Researcher: The binder covers a patch of the growth inhibitor PemK, from Actinomycetes, where a helix near the end of the chain lies beside a strand.

The target sequence is MPEHRAYPGDYPTMPTVSYAPIDDAQPDPGEVAWAWIAYEDDPTRGKTRPSMIIGRDDAWLLGLPMTSKDHDRDEAQEARENRFWYDIGTGPWDPEGRSSEVRLNRIVRIHPDDVVHRSARIDRAIFDAVITAMRAYY

The starting minibinder is HLLSREEQIAALKRELREHVPEQIAEAARAAGGKDEFAHRFRFSPADLARAQDIVARIDRLRQ

The two are predicted to dock like this:
């Protein structure tokens, strides 16, 4: 829990998106970063989870939260809860080999100093498909 | 009866939303819910190209 930094809120609109996974000191757009993410319904609570980084807003990284795919998940129930996911399958970002999903309609802010660790790059084709899909909501 | 710019964008977003959920549902039915299914969720080249064209049309309306 980032005790020294107030969360400024989710990003409300379509940001400038880039794909620039450069080997530098900070997570870059196109990479997965693990950081504390506030729960949507209670921003005083949260947990550390992966996010696909898509851009920046001043000092903040912008990301789409990720989760493991639940094979029993009811997509109609998720839609009734206003949660829309894109299945990106498996890749180097999950060393346990689990399928992942990317949230399409929630853009979180992540301060670079609060990143627990960086994971792998998302393939450009997958990244582009997610960005295309998220435009249904932005 | 011309649609406003905002109504045109809303219609394009609806088209895009129907395309994304339909692809997931079709892939789920075909694959039986395994890792093989997850790899089938990716847009075909034609479906992705169509979705990208919709996005480009939204962007032009917002210029």
């Amino acid at each position: 829990m980032p005790e020294h930094r107030a969360y400024p809120g989710d990003y409300p609109t379509m940001p400038t998106v880039s794909y620039a996974p450069i080997d530098d000191a900070q997570p870059d757009p196109g990479e997965v970063a693990w950081a504390w993410i506030a729960y949507e319904d209670d921003p005083t609570r949260g947990k550390t989870r992966p996010s696909m980084i898509i851009g920046r807003d001043d000092a903040w990284l912008l990301g789409l939260p990720m989760t493991s795919k639940d094979h029993d998940r009811d997509e109609a129930q998720e839609a009734r809860e206003n949660r829309f996911w894109y299945d990106i399958g498996t890749g180097p970002w999950d060393p346990e080999g689990r399928s992942s999903e990317v949230r399409l309609n929630r853009i979180v802010r992540i301060h670079p100093d609060d990143v627990v660790h960086r994971s792998a790059r998302i393939d450009r084709a997958i990244f582009d498909a997610v960005i295309t899909a998220m435009r249904a909501y932005y | 009866h011309l649609l406003s710019r905002e109504e045109q964008i809303a219609a394009l977003k609806r088209e895009l939303r129907e395309h994304v959920p339909e692809q997931i549902a079709e892939a789920a039915r075909a694959a039986g819910g395994k890792d093989e299914f997850a790899h089938r969720f990716r847009f075909s080249p034609a479906d992705l190209a169509r979705a990208q064209d919709i996005v480009a049309r939204i962007d032009r309306l917002r210029q």

Modeller: All structures here, and every verdict on whether binding rises, falls or holds, are computed rather than measured. Residues we name up to 63 are the binder's; higher numbers are the target's.

Researcher: The first round changes Arg17 to Trp and Asp59 to Tyr. What happens?

Modeller: Arg17 hydrogen-bonds to the backbone of target Ala136 and lies against it and Tyr137, while Asp59 forms a salt bridge with Arg135. The pair is predicted to weaken binding greatly. No reliable pose emerges, perhaps because bulky rings replace two polar links.

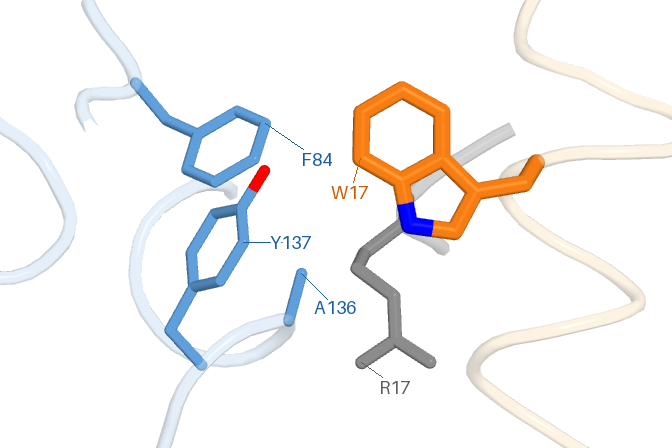
Arg17 to Trp near Phe84, Ala136 and Tyr137, with the old side chain gray, the new orange and target residues blue. Only one of the repeated predictions is pictured each time, with dashes for its possible hydrogen bonds; the description keeps to bonds found in a majority of the models.

Researcher: And Ile24 to Val with Gly33 to Pro?

Modeller: Ile24 grazes target Glu75 and Trp85; Gly33, in the binder's loop, has no lasting contact. These mutations are expected to reduce affinity sharply. The binder's placement becomes uncertain, possibly because proline restricts the loop's backbone.

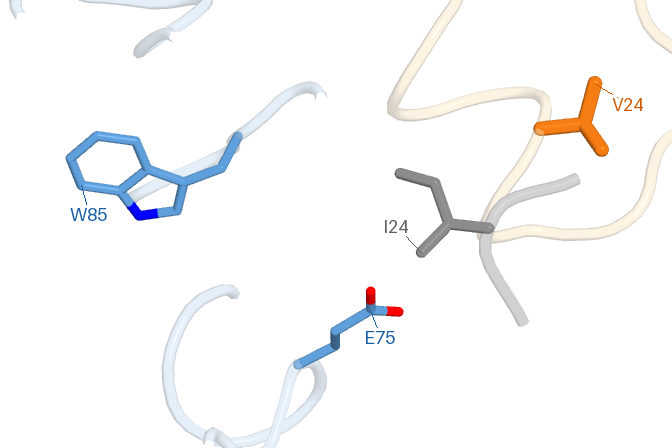
Ile24 to Val near target Glu75 and Trp85.

Researcher: What about Phe37 to Gly and His39 to Gln?

Modeller: These loop residues only brush target Lys69 and Thr90, respectively. The change is predicted to improve binding and gives our working design, the base for further mutations. Neither new residue makes steady contact, but the binder shifts and Pro21 meets Tyr86. A more flexible loop may allow that.

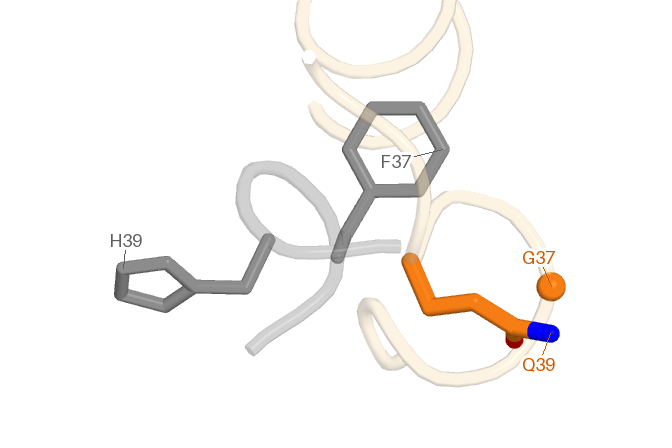
Phe37 to Gly and His39 to Gln in the binder.

Researcher: Glu22 to Arg with Ile58 to Thr?

Modeller: Glu22, in the first helix, rests on target Phe84 and Trp85 and hydrogen-bonds to Tyr137; Ile58 skims Arg135. This round is predicted to impair binding severely. Thr58 still skims Arg135, but Arg22 disengages and the binder moves, so the charge reversal may remove an anchor.

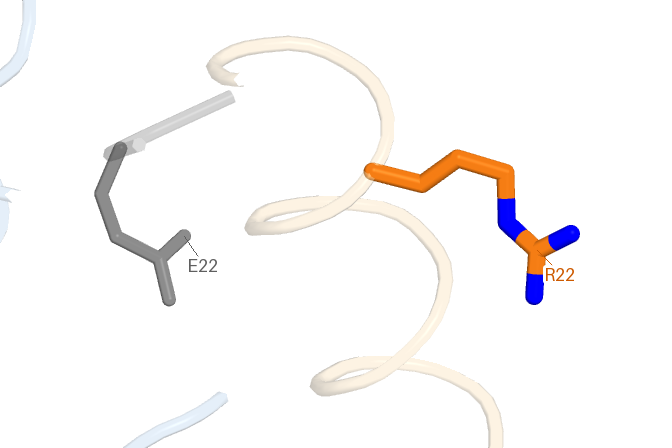
Glu22 to Arg in the binder.

Researcher: How do Phe41 to Tyr and Ala51 to Ile fare?

Modeller: Phe41 leans on Asp87 in the target strand, and Ala51 just reaches Thr132. The mutations are expected to reduce affinity greatly, leaving no dependable pose. Either larger side chain could crowd the interface.

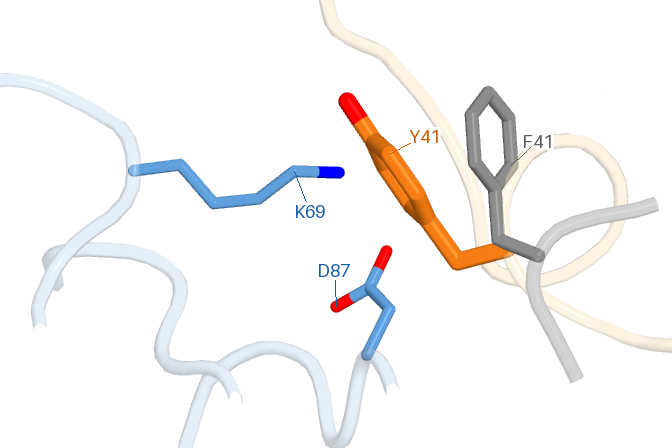
Phe41 to Tyr near target Lys69 and Asp87.

Researcher: Lys13 to Gln and Arg62 to His?

Modeller: Lys13 touches target Ala136 and Tyr138. Arg62 hydrogen-bonds to the Tyr138 backbone, near the similarly charged Arg135. The pair is predicted to weaken binding. Gln13 keeps Ala136 and bonds to the Arg135 backbone, while His62 only grazes Arg135. Losing both links to Tyr138 may be the cost.

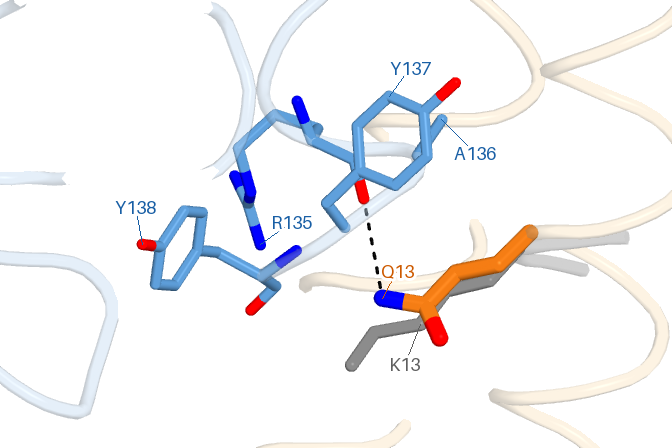
Lys13 to Gln beside target Arg135 through Tyr138.

Researcher: What of Val55 to Gln with Asp59 to Glu?

Modeller: From the second helix, Val55 presses against target Arg135 and Asp59 pairs with its charge. The change is predicted to impair binding badly, with no clear placement. Glutamate keeps the charge, so extra length, or polarity at 55, may be responsible.

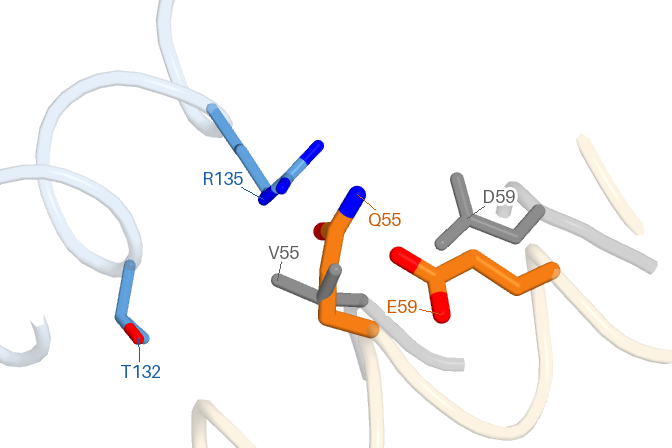
Val55 to Gln and Asp59 to Glu near target Thr132 and Arg135.

Researcher: Ala31 to Ser with Arg62 to Gln?

Modeller: Ala31 has no stable contact; Arg62 holds the target's Tyr138 backbone. The round is expected to reduce affinity. Ser31 stays free, Gln62 hydrogen-bonds to Arg135, and the binder shifts, gaining and losing contacts without an evident explanation for the decline.

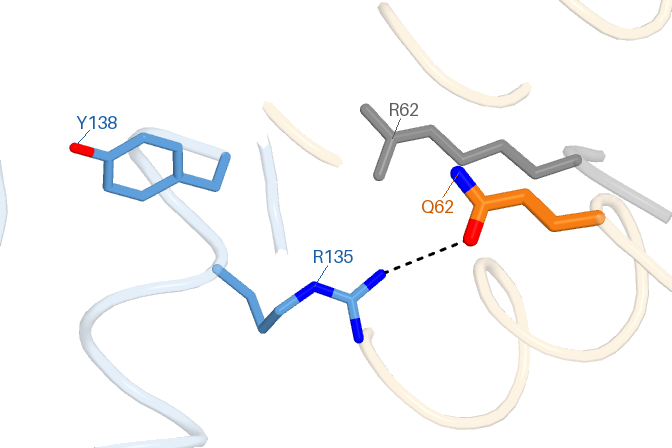
Arg62 to Gln near target Arg135 and Tyr138.

Researcher: Suppose Arg62 to Gln comes with Val20 to Ile?

Modeller: Val20 sits on target Ala133, and Arg62 again starts at Tyr138. This combination is predicted to weaken binding. Gln62 bonds to Arg135 and Ile20 adds contact with Tyr86, but the pose moves, perhaps nudged by the larger side chain.

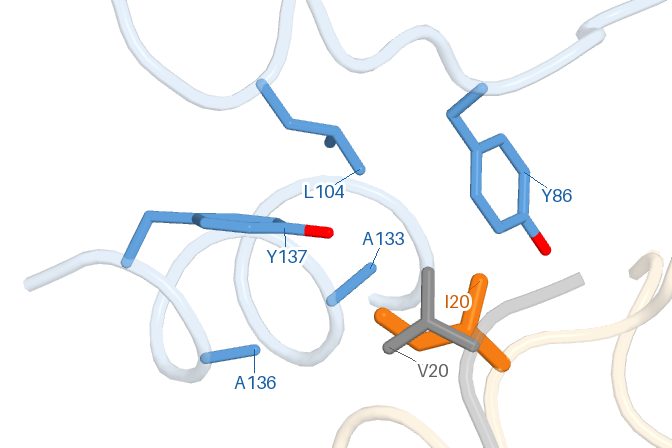
Val20 to Ile among target Tyr86, Leu104 and Ala133.

Researcher: His19 to Phe and Ala46 to Glu?

Modeller: They lie one in each helix, neither steadily touching the target. The pair is expected to enhance affinity and joins the working design. Both new residues stay off the interface, but in a shifted pose Val20 trades Ala133 for Phe84 and Leu104, and Arg40 forms a salt bridge with Asp87. The benefit seems indirect.

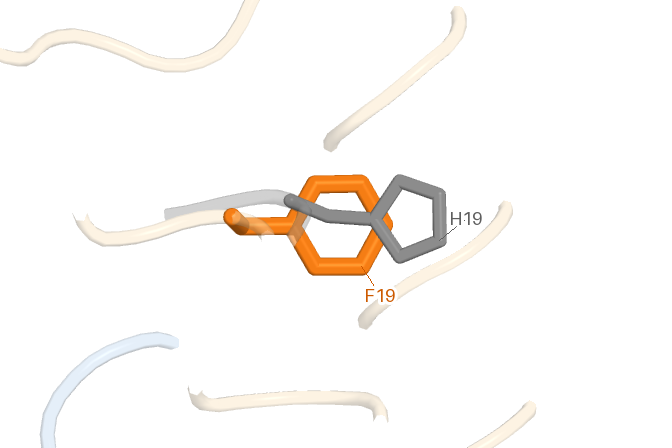
His19 to Phe in the binder.

Researcher: On that design, what about Asp53 to Ser with Arg62 to Gln?

Modeller: Asp53 has no regular partner, and Arg62 still bonds to target Tyr138. Predicted binding is about unchanged, so the pair is not adopted. Gln62 turns to Arg135 while Lys13 takes up the Tyr138 backbone. Arg62 appears replaceable in this setting.

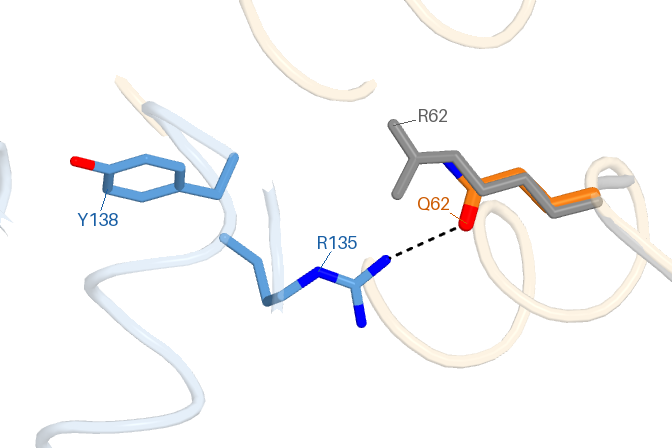
Arg62 to Gln beside target Arg135 and Tyr138.

Researcher: What happens with Arg17 to Tyr and Gln52 to Tyr?

Modeller: Arg17 still bonds to the target's Ala136 backbone and lies along Ala136 and Tyr137; Gln52 rests on Thr132. The mutations are expected to reduce affinity sharply. The binder finds no settled position, suggesting that at least one ring fits poorly against the target helix.

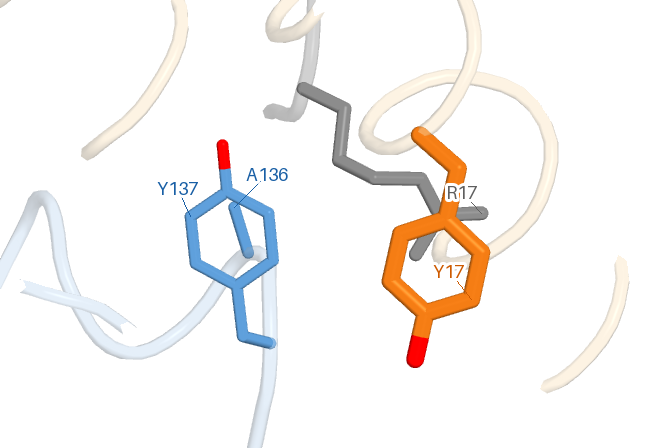
Arg17 to Tyr near target Ala136 and Tyr137.

Researcher: Lys34 to Met and Leu48 to Ile?

Modeller: Lys34 brushes target Arg73, and Leu48 spans Ala129 and Thr132 on the target helix. These mutations are predicted to weaken binding substantially. Met34 makes no steady contact, Ile48 keeps only Ala129, and Val20 leaves Phe84 and Leu104. Isoleucine branches closer to the backbone, which may fit this surface poorly.

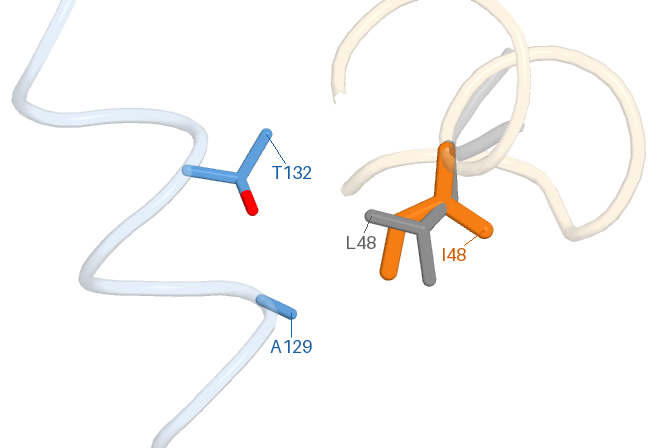
Leu48 to Ile near target Ala129 and Thr132.

Researcher: And Lys13 to Ile with Ile24 to Ala?

Modeller: Lys13 now lies against target Tyr138, and Ile24 just reaches Trp85. Affinity is expected to stay about level, and the working design stands. Ile13 only grazes Ala136 and Ala24 has no lasting contact, so neither original side chain seems essential here.

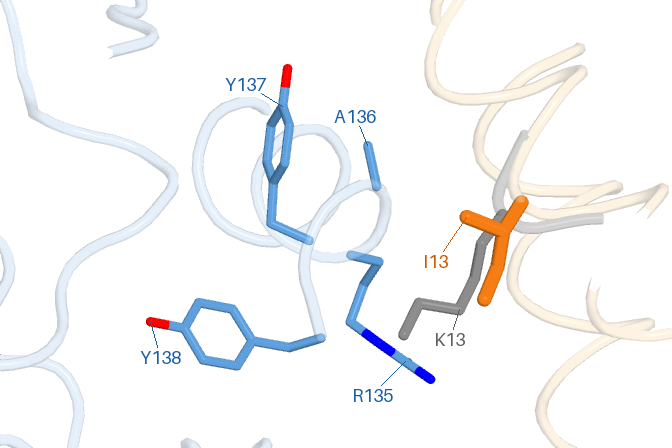
Lys13 to Ile beside target Arg135 through Tyr138.

Researcher: How about Gly33 to Tyr and Arg42 to Trp?

Modeller: Gly33 is off the interface. Arg42 rests on target Tyr86 and holds Asp87 by both its charge and its backbone. This round is predicted to impair binding severely. Tyr33 stays free, Trp42 merely leans on Asp87, and Arg40 also loses its salt bridge as the binder shifts. A neutral ring probably cannot replace arginine beside this acidic residue.

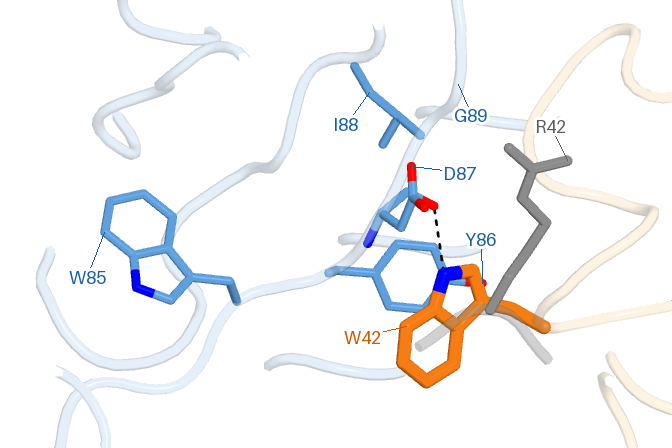
Arg42 to Trp along target Trp85 through Gly89.

Researcher: Lys13 to Val with Phe43 to Tyr?

Modeller: Lys13 touches target Tyr138. Phe43 nestles among Tyr86, Thr132 and Ala133, its backbone hydrogen-bonding to Tyr86. The pair is predicted to weaken binding greatly, and no trustworthy pose remains. Since position 13 tolerates isoleucine, the likelier cause is the added hydroxyl between strand and helix, though it is not tested alone.

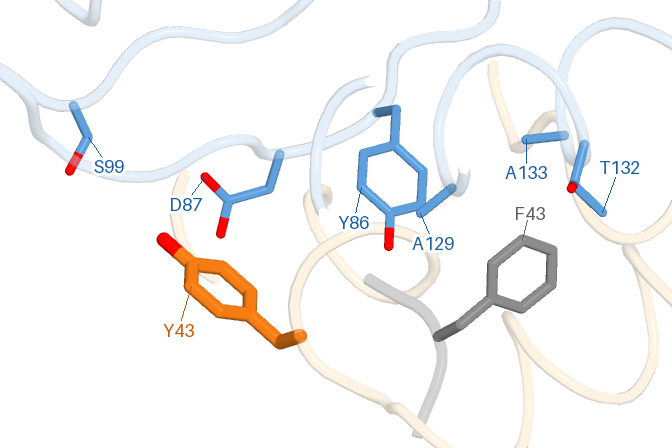
Phe43 to Tyr among target Tyr86, Thr132 and Ala133.

Researcher: What about Pro21 to Ala and Ala38 to Val?

Modeller: Neither Pro21, in the first helix, nor Ala38, in the loop, has a steady partner at this stage. The mutations are predicted to strengthen binding and enter the working design. Ala21 stays free, while Val38 settles on target Glu78 and Ala79. The pose shifts, taking Val20 to Ala136 and Ile24 to Phe84. Valine adds nonpolar surface and alanine may steady the helix; either could contribute.

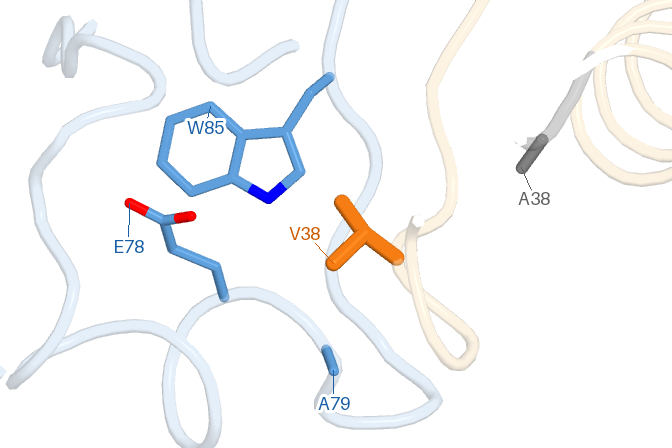
Ala38 to Val near target Glu78, Ala79 and Trp85.

Researcher: And Ala21 to Pro with Gln39 to Asn?

Modeller: Ala21 is off the interface, but Gln39 now hydrogen-bonds to the backbones of target Arg80, Glu81 and Arg83, lies on Phe84 and pairs backbone to backbone with Trp85. The round is expected to reduce affinity. Neither new residue keeps steady contact, and the binder moves. Asparagine may be too short to reach that target loop, though the returning proline could also matter.

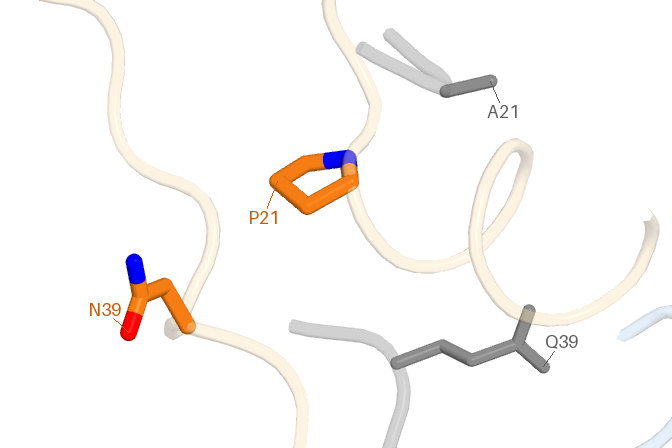
Gln39 to Asn and Ala21 to Pro in the binder.

Researcher: How do Arg17 to Ser and Arg40 to Leu fare?

Modeller: Arg17 retains its contacts with target Ala136 and Tyr137; Arg40 now lies on Trp85 and forms a salt bridge with Glu101. Binding is predicted to stay much the same, so the working design is kept. Ser17 preserves the bond to the Ala136 backbone, and Leu40 touches Trp85, Tyr86, Asp87 and Glu101. That packing may offset the lost charge pair.

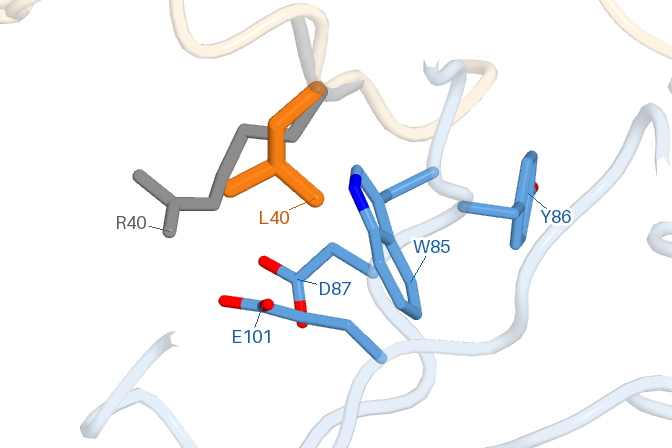
Arg40 to Leu near target Trp85, Tyr86, Asp87 and Glu101.

Researcher: Which design comes out best overall?

Modeller: The one carrying His19 to Phe, Pro21 to Ala, Phe37 to Gly, Ala38 to Val, His39 to Gln and Ala46 to Glu. Together these are predicted to improve binding greatly over the start, with a confidently modelled interface.

Its sequence is HLLSREEQIAALKRELREFVAEQIAEAARAAGGKDEGVQRFRFSPEDLARAQDIVARIDRLRQ

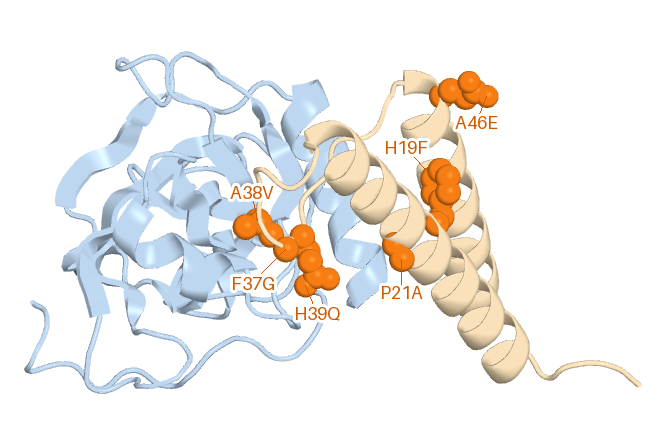
The whole final complex, with the target pale blue, the binder pale orange and side chains that differ from the start as orange spheres.

Researcher: So what does this target want from a binder?

Modeller: The predictions favor a loop that pairs its backbone with the target strand at Trp85 and Asp87. It presents a small nonpolar Val38, a Gln39 long enough to reach the neighbouring target loop, phenylalanines at 41 and 43 against Tyr86, and a positive Arg42 at Asp87. On the target helix, they favor a hydrogen-bond donor at 17 for the Ala136 backbone, nonpolar Leu16, Val20, Leu48 and Val55, and a short, acidic Asp59 facing Arg135.

Position 40 appears to accept arginine or leucine, while tolerance at 13 and 62 depends on the setting. Because mutations come in pairs, blame is uncertain, but the predictions argue against aromatic rings at 17, 42, 52 or 59, tyrosine at 41 or 43, isoleucine at 48, and a shorter side chain at 39.